A glycine marks the spot where a helix gives way to a loop near the C-terminus of our target, a Fis family transcriptional regulator from Paraburkholderia terrae. That loop and the neighboring helices form the site for a 114-residue nanobody.

The target's sequence: MLLPLNAAAARAQSLNYHLAFAVCRSGSGKQDNFNQLTLVMYLTWLLQQRGYGALPVERYQAAEQGIESAFVRANDCGTWELTSEAAVSFEAILALHDSQLSIVPVHLIKSAEQVLMRVVAGEIPPPIPEAS

The starting nanobody: QVQLVESGGGLVQAGGSLRLSCAASGSTSGISTMGWYRQAPGKQRELVAAIFKEYFITYADSVKGRFTLSRDNAKNTVYLQMNSLKPEDTAVYYCNVYAGSPYWGQGTQVTVSS

Each trial mutates the working design, the best nanobody so far. All structures and outcomes come from computation, and none was measured in the lab. Numbering is sequential along each chain, with no antibody scheme applied.

Trial 1 changes Thr33 to Ser in CDR1 and Phe52 to Met in CDR2. Thr33 rests on target Gly122, and Phe52 on target Tyr42, Val119, Val120 and Pro126. It would seem that these mutations leave predicted affinity lower. No reliable binding pose emerges, perhaps because a flexible methionine stands in poorly for a flat ring, though the serine may also contribute.

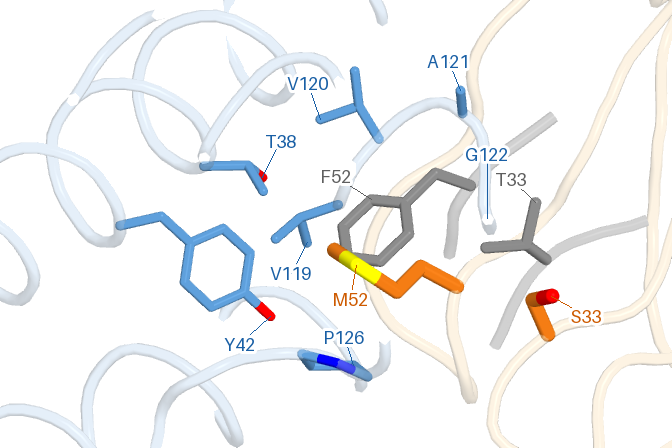
Phe52 to Met and Thr33 to Ser, with old side chains gray, new ones orange, and target residues, including Tyr42 and Gly122, blue. Throughout, dashed lines are the polar contacts of just the one model drawn; the text counts only contacts that most of the models share.

Trial 2 changes Tyr55 to Phe in CDR2 and Tyr98 to Arg in CDR3. Tyr55 touches target Ile67 and Phe71, while Tyr98 lies along target Gly122, Ile124 and Pro125. Basically, the pair pushes predicted binding upward, and both enter the working design. Phe55 now sits against target Gln31, Asn35 and Phe71. Arg98 keeps the loop contacts and adds hydrogen bonds to the backbone of target Gly122 and Glu123, a plausible benefit of its long, donor-rich side chain.

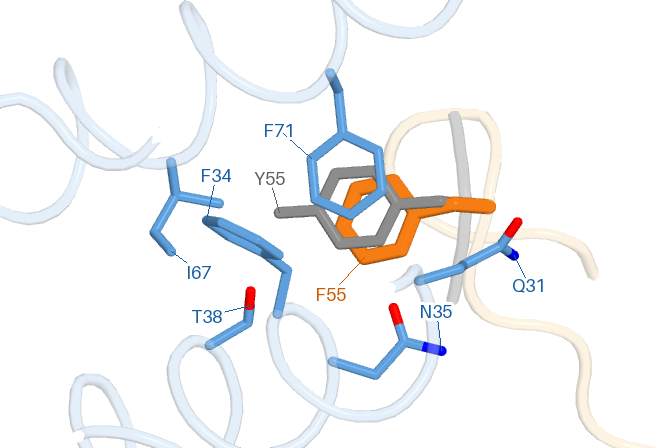
Tyr55 to Phe, near target Gln31, Asn35 and Phe71.

Trial 3 changes Thr33 to Trp, Glu54 to Leu and Asn96 to Val. Thr33 now hydrogen-bonds to the backbone of target Val120. Glu54 grazes target Asn75, and Asn96 grazes target Ala121 and Gly122. Following these mutations, the nanobody is expected to bind less tightly. Trp33 keeps the hydrogen bond, but Leu54 and Val96 find no lasting partner. Binder Ala50 and Phe52 each lose contact with a target residue, suggesting a disturbed fit.

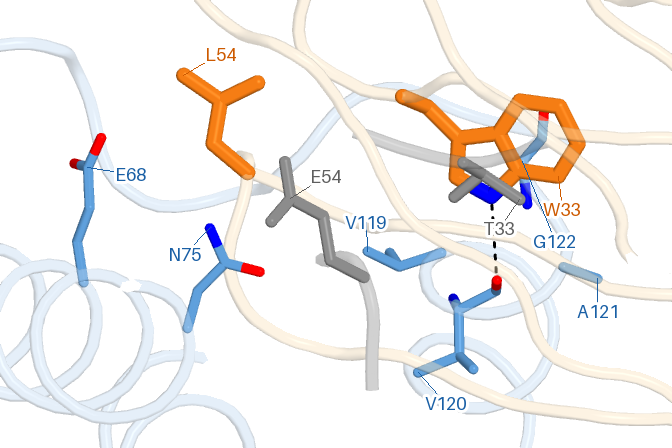
Thr33 to Trp and Glu54 to Leu, with target Asn75 and Val120.

Trial 4 changes Phe56 to His and Asn96 to Ser. Phe56, in CDR2, nestles against target Asn35, Leu39 and Val120, while Asn96 sits at the interface's edge. Judged against the working design, the modelled hold is far looser. The variant cannot be placed with confidence, and histidine may be too polar for that largely greasy patch.

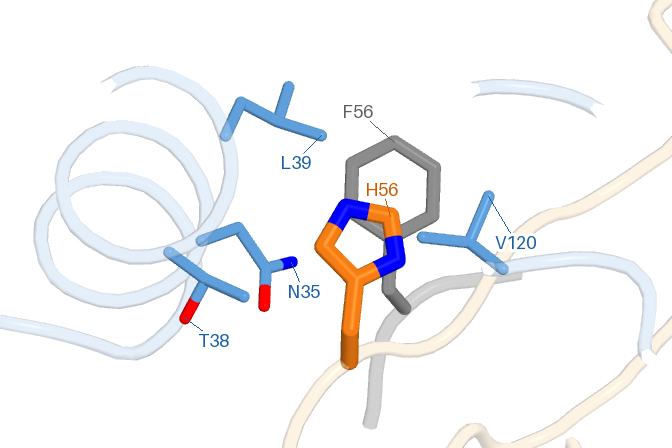
Phe56 to His, beside target Asn35, Leu39 and Val120.

Trial 5 changes Phe52 to Arg, Phe55 to Val and Arg98 to Trp, residues that meet target Tyr42, Phe71 and the Gly122 loop, respectively. This variant is predicted to bind much less avidly than the working design. It has no convincing pose. Removing two rings while putting a charge beside the target's valines is a likely cause.

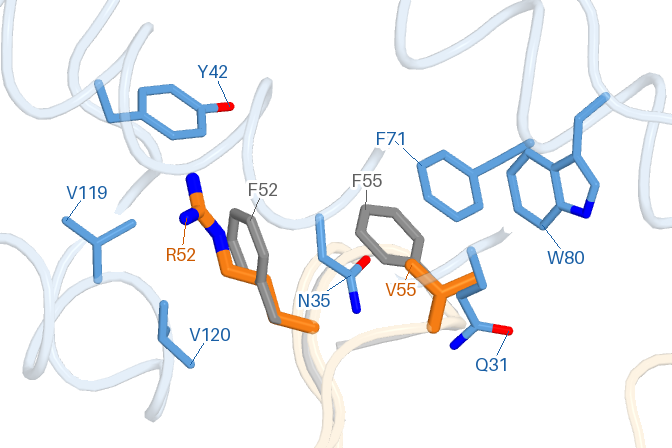
Phe52 to Arg and Phe55 to Val, laid onto the earlier pose near target Tyr42 and Phe71.

Trial 6 changes Thr33 to Trp, Ala50 to Met and Arg98 to Asn. Ala50 touches target Ala121, and the other two hydrogen-bond to the backbone on either side of it. The trio would seem to leave computed affinity far lower. The pose is uncertain, but two bulkier side chains may crowd the helix end, and asparagine lacks arginine's reach.

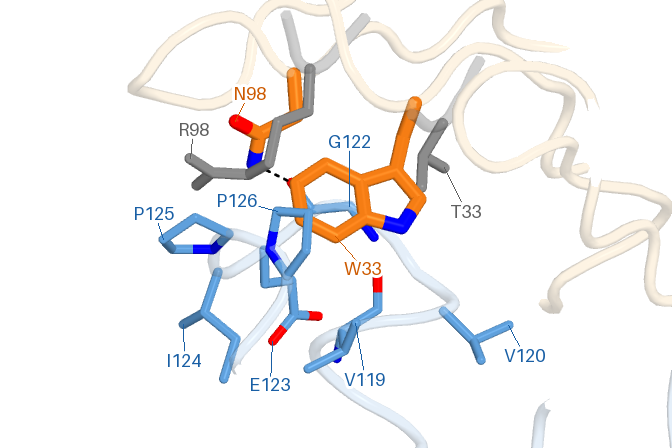
Thr33 to Trp and Arg98 to Asn, with target Val120, Gly122 and Glu123.

Trial 7 changes Ala50 to Lys and Phe52 to Leu, which between them cover target Tyr42 and Val119 through Ala121. Basically, this pushes modelled binding sharply downward. No dependable complex results, possibly because lysine brings length and charge to a snug, nonpolar spot.

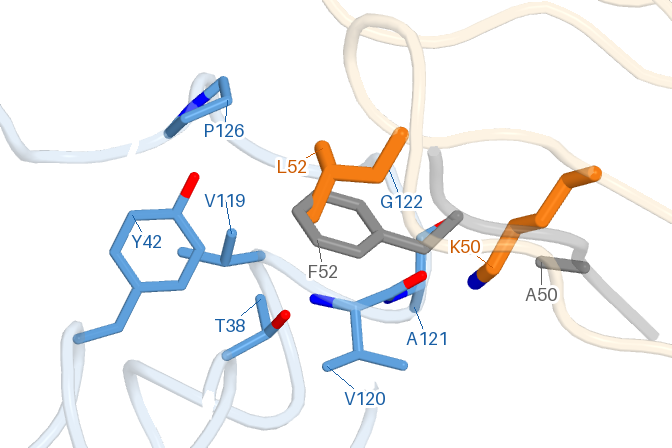
Ala50 to Lys and Phe52 to Leu, near target Tyr42, Val120 and Ala121.

Trial 8 revisits those contacts with Ala50 to Val and Phe52 to Leu. With these mutations, the nanobody is predicted to bind less tightly. Val50 still touches target Ala121, while Leu52 reaches target Tyr42, Val120 and Pro126 but misses Val119. Only position 50 differs from trial 7, so valine appears better tolerated there than lysine.

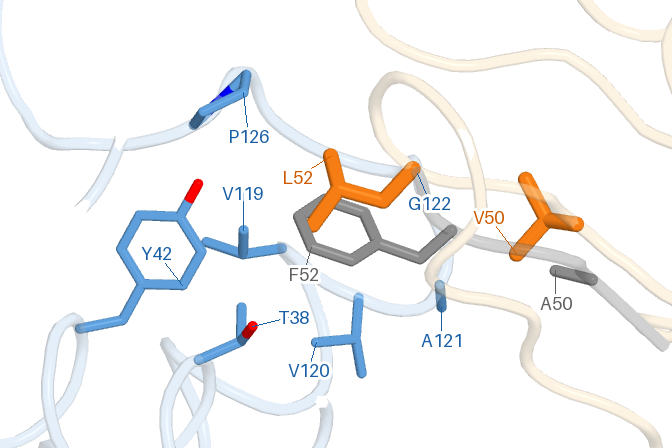
Ala50 to Val and Phe52 to Leu, near target Tyr42, Val119 and Ala121.

Trial 9 changes Phe55 back to Tyr and, in CDR3, Pro102 to Leu. Phe55 leans on target Gln31, Asn35 and Phe71, and Pro102 has no consistent partner. Against the working design, the predicted hold is firmer, so both mutations stay. Tyr55 hydrogen-bonds to target Thr38, Leu102 brushes target Gly122, and binder Lys53 regains a salt bridge to target Glu64. The polar contacts may help, but either mutation could be responsible.

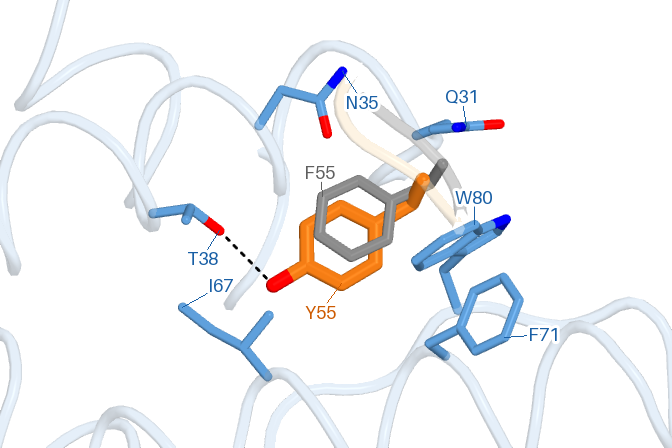
Phe55 to Tyr, among target Thr38, Ile67 and Phe71.

Trial 10 changes Phe52 to Ile, Tyr55 to Thr and Phe56 to His, the CDR2 rings that cover target Tyr42, Phe71 and Leu39, respectively. The result is a much weaker predicted hit than the working design. Ile52 retains only target Val120. Thr55 hydrogen-bonds to target Thr38 and Tyr42 but loses Phe71, while His56 keeps its predecessor's partners. New polar bonds apparently cannot repay the lost aromatic packing.

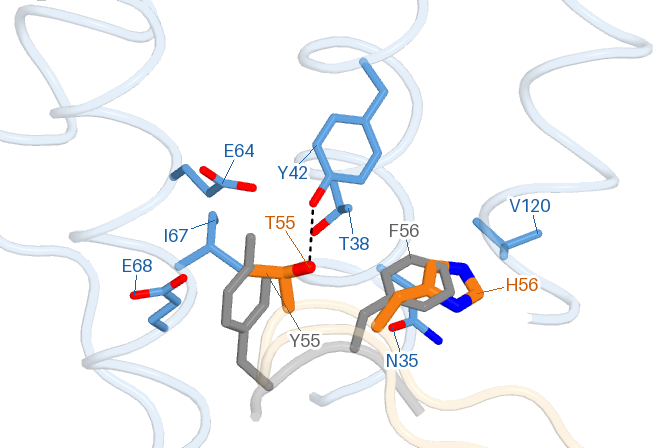
Tyr55 to Thr and Phe56 to His near target Thr38 and Tyr42, with the old binder laid onto the new pose.

Trial 11 changes Tyr55 to His and Arg98 to Asn, which hydrogen-bond to target Thr38 and the target's loop, respectively. The variant is expected to bind far less avidly. Its placement is unresolved, though smaller polar residues might loosen both ends of the interface at once.

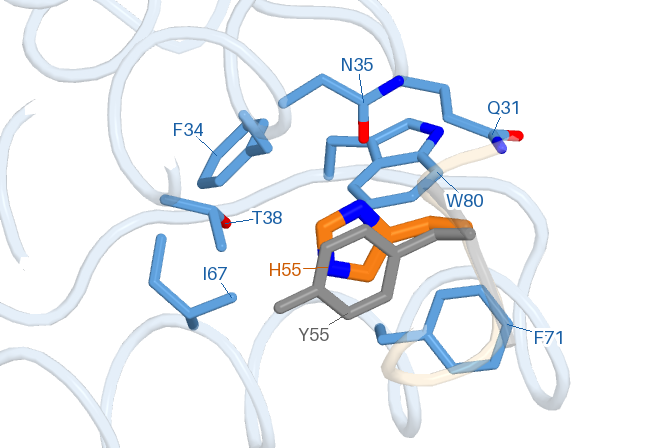
Tyr55 to His, with target Thr38, Ile67 and Phe71.

Trial 12 changes Tyr55 to Phe, Phe56 to Tyr and Leu102 to Glu. The old residues meet target Thr38, Leu39 and, faintly, Gly122. It would seem that predicted affinity ends up far lower. There is no trustworthy pose to explain why, although a new hydroxyl or charge could be costly to bury.

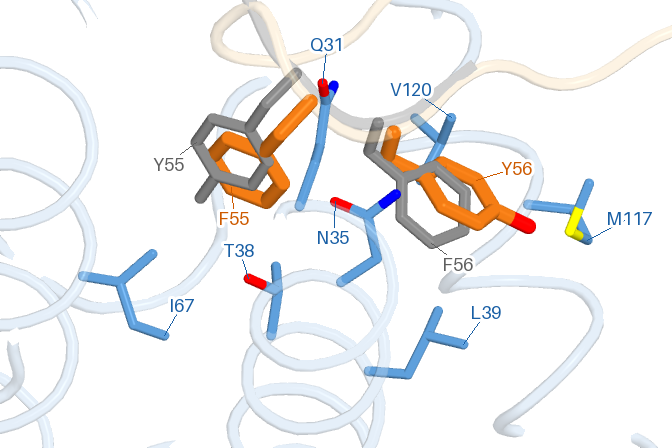
Tyr55 to Phe and Phe56 to Tyr, laid onto the earlier pose near target Thr38 and Leu39.

Trial 13 changes Ile57 to Pro, Arg98 to Tyr and Leu102 to Pro. Ile57 makes no regular target contact, while Arg98 grips the target's loop and Leu102 skims it. Basically, the set drives computed binding steeply downward. No clear pose survives. Proline may distort CDR2, and tyrosine probably forfeits arginine's backbone bonds.

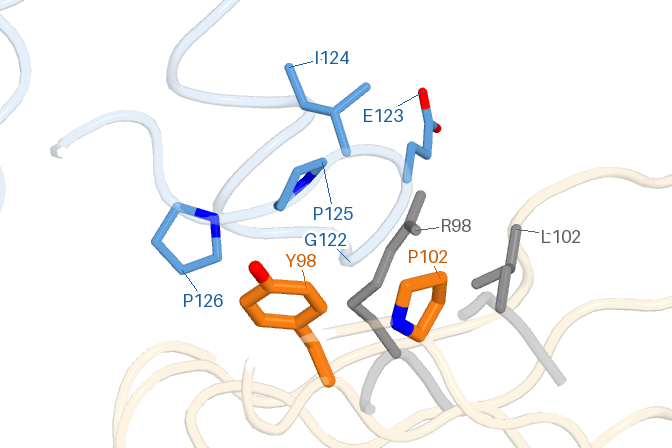
Arg98 to Tyr and Leu102 to Pro, along target Gly122 through Pro126.

Trial 14 shortens Glu54 to Asp and Arg98 to Asn, which touch target Phe71 and the target's loop. After these mutations, the nanobody is predicted to bind much less tightly. Asp54 hardly reaches Phe71. Asn98 still bonds to target Gly122 but loses Glu123, Ile124 and Pro125, suggesting that length matters as well as polarity.

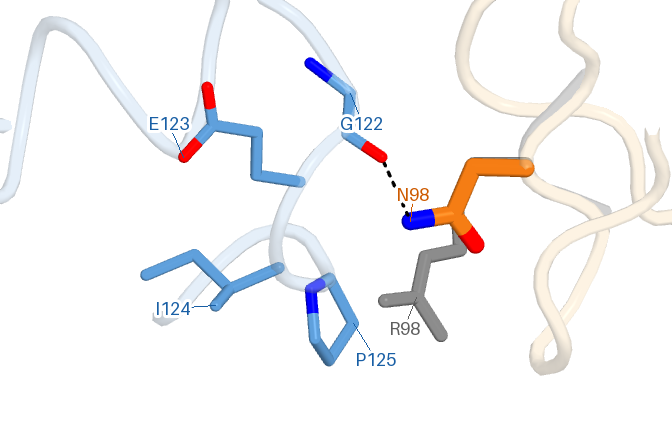
Arg98 to Asn, beside target Gly122 through Pro125.

Trial 15 changes Phe56 to Tyr and Asn96 to Tyr. Phe56 sits against target Asn35, Leu39 and Val120, and Asn96 just reaches target Ala121. Judged against the working design, the modelled hold is looser. Tyr56 keeps those partners and Tyr96 bonds to Ala121's backbone, so their own contacts don't explain the drop. Binder Leu47 and Thr58 lose their packing, which may contribute.

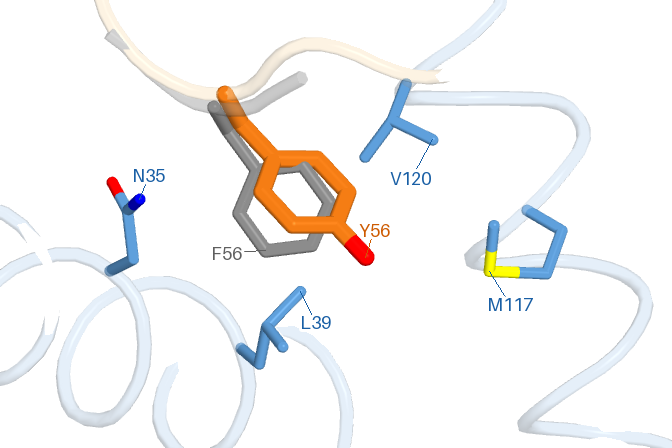
Phe56 to Tyr, with target Asn35, Leu39 and Val120.

Trial 16 changes Glu54 to Arg, Tyr55 to Phe and Gly100 to Asn. The first two touch target Phe71, while Gly100 has no stable target contact. This is a stronger predicted hit, and it becomes the working design. Arg54 spans target Phe71 and Val72, Phe55 settles among target Thr38, Tyr42, Ile67, Glu68 and Phe71, and Asn100 remains unengaged. Broader packing and a positive charge near target Glu68 could both help.

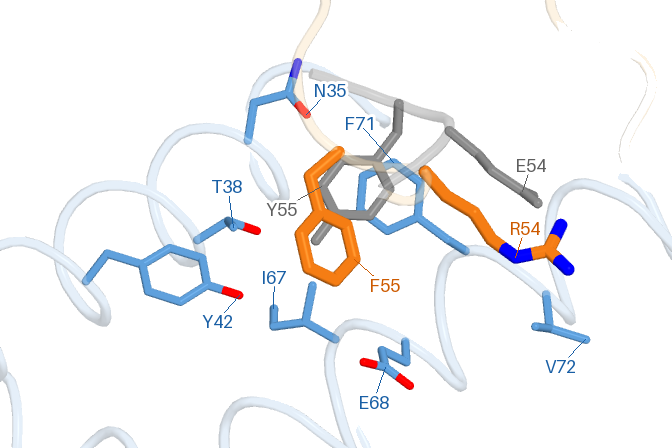
Tyr55 to Phe and Glu54 to Arg, with target Tyr42, Glu68, Phe71 and Val72.

That design is the best overall, and its predicted binding is far better than the starting nanobody's. It carries Glu54 to Arg, Tyr55 to Phe, Tyr98 to Arg, Gly100 to Asn and Pro102 to Leu.

The final sequence: QVQLVESGGGLVQAGGSLRLSCAASGSTSGISTMGWYRQAPGKQRELVAAIFKRFFITYADSVKGRFTLSRDNAKNTVYLQMNSLKPEDTAVYYCNVRANSLYWGQGTQVTVSS

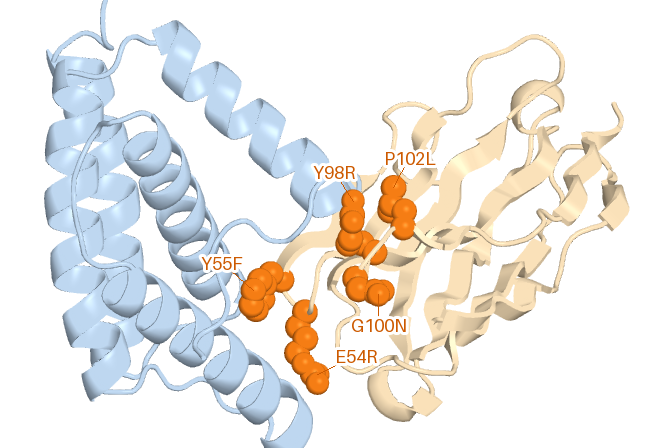
The final complex, with the target pale blue, the nanobody pale orange and side chains that differ from the start as orange spheres.

For this target, the predictions favor an aromatic CDR2. Binder Phe52 and Phe56 cover the patch around target Leu39, Tyr42 and Val120, and position 55 meets target Ile67 and Phe71 with either Phe or Tyr, each of which appears in an improved design. Beside them, binder Lys53 pairs with target Glu64, and a long Arg54 reaches target Val72.

Around target Gly122, the predictions favor hydrogen bonds to backbone, supplied by a compact Thr33 and a long Arg98 on the binder, with a small Ala50 close by. They disfavor variants that replace the CDR2 rings with smaller or more polar groups such as leucine or histidine, put tyrosine at 56, enlarge 33 or 50, or give up Arg98. Every trial combines mutations, so these preferences remain inferences about each position.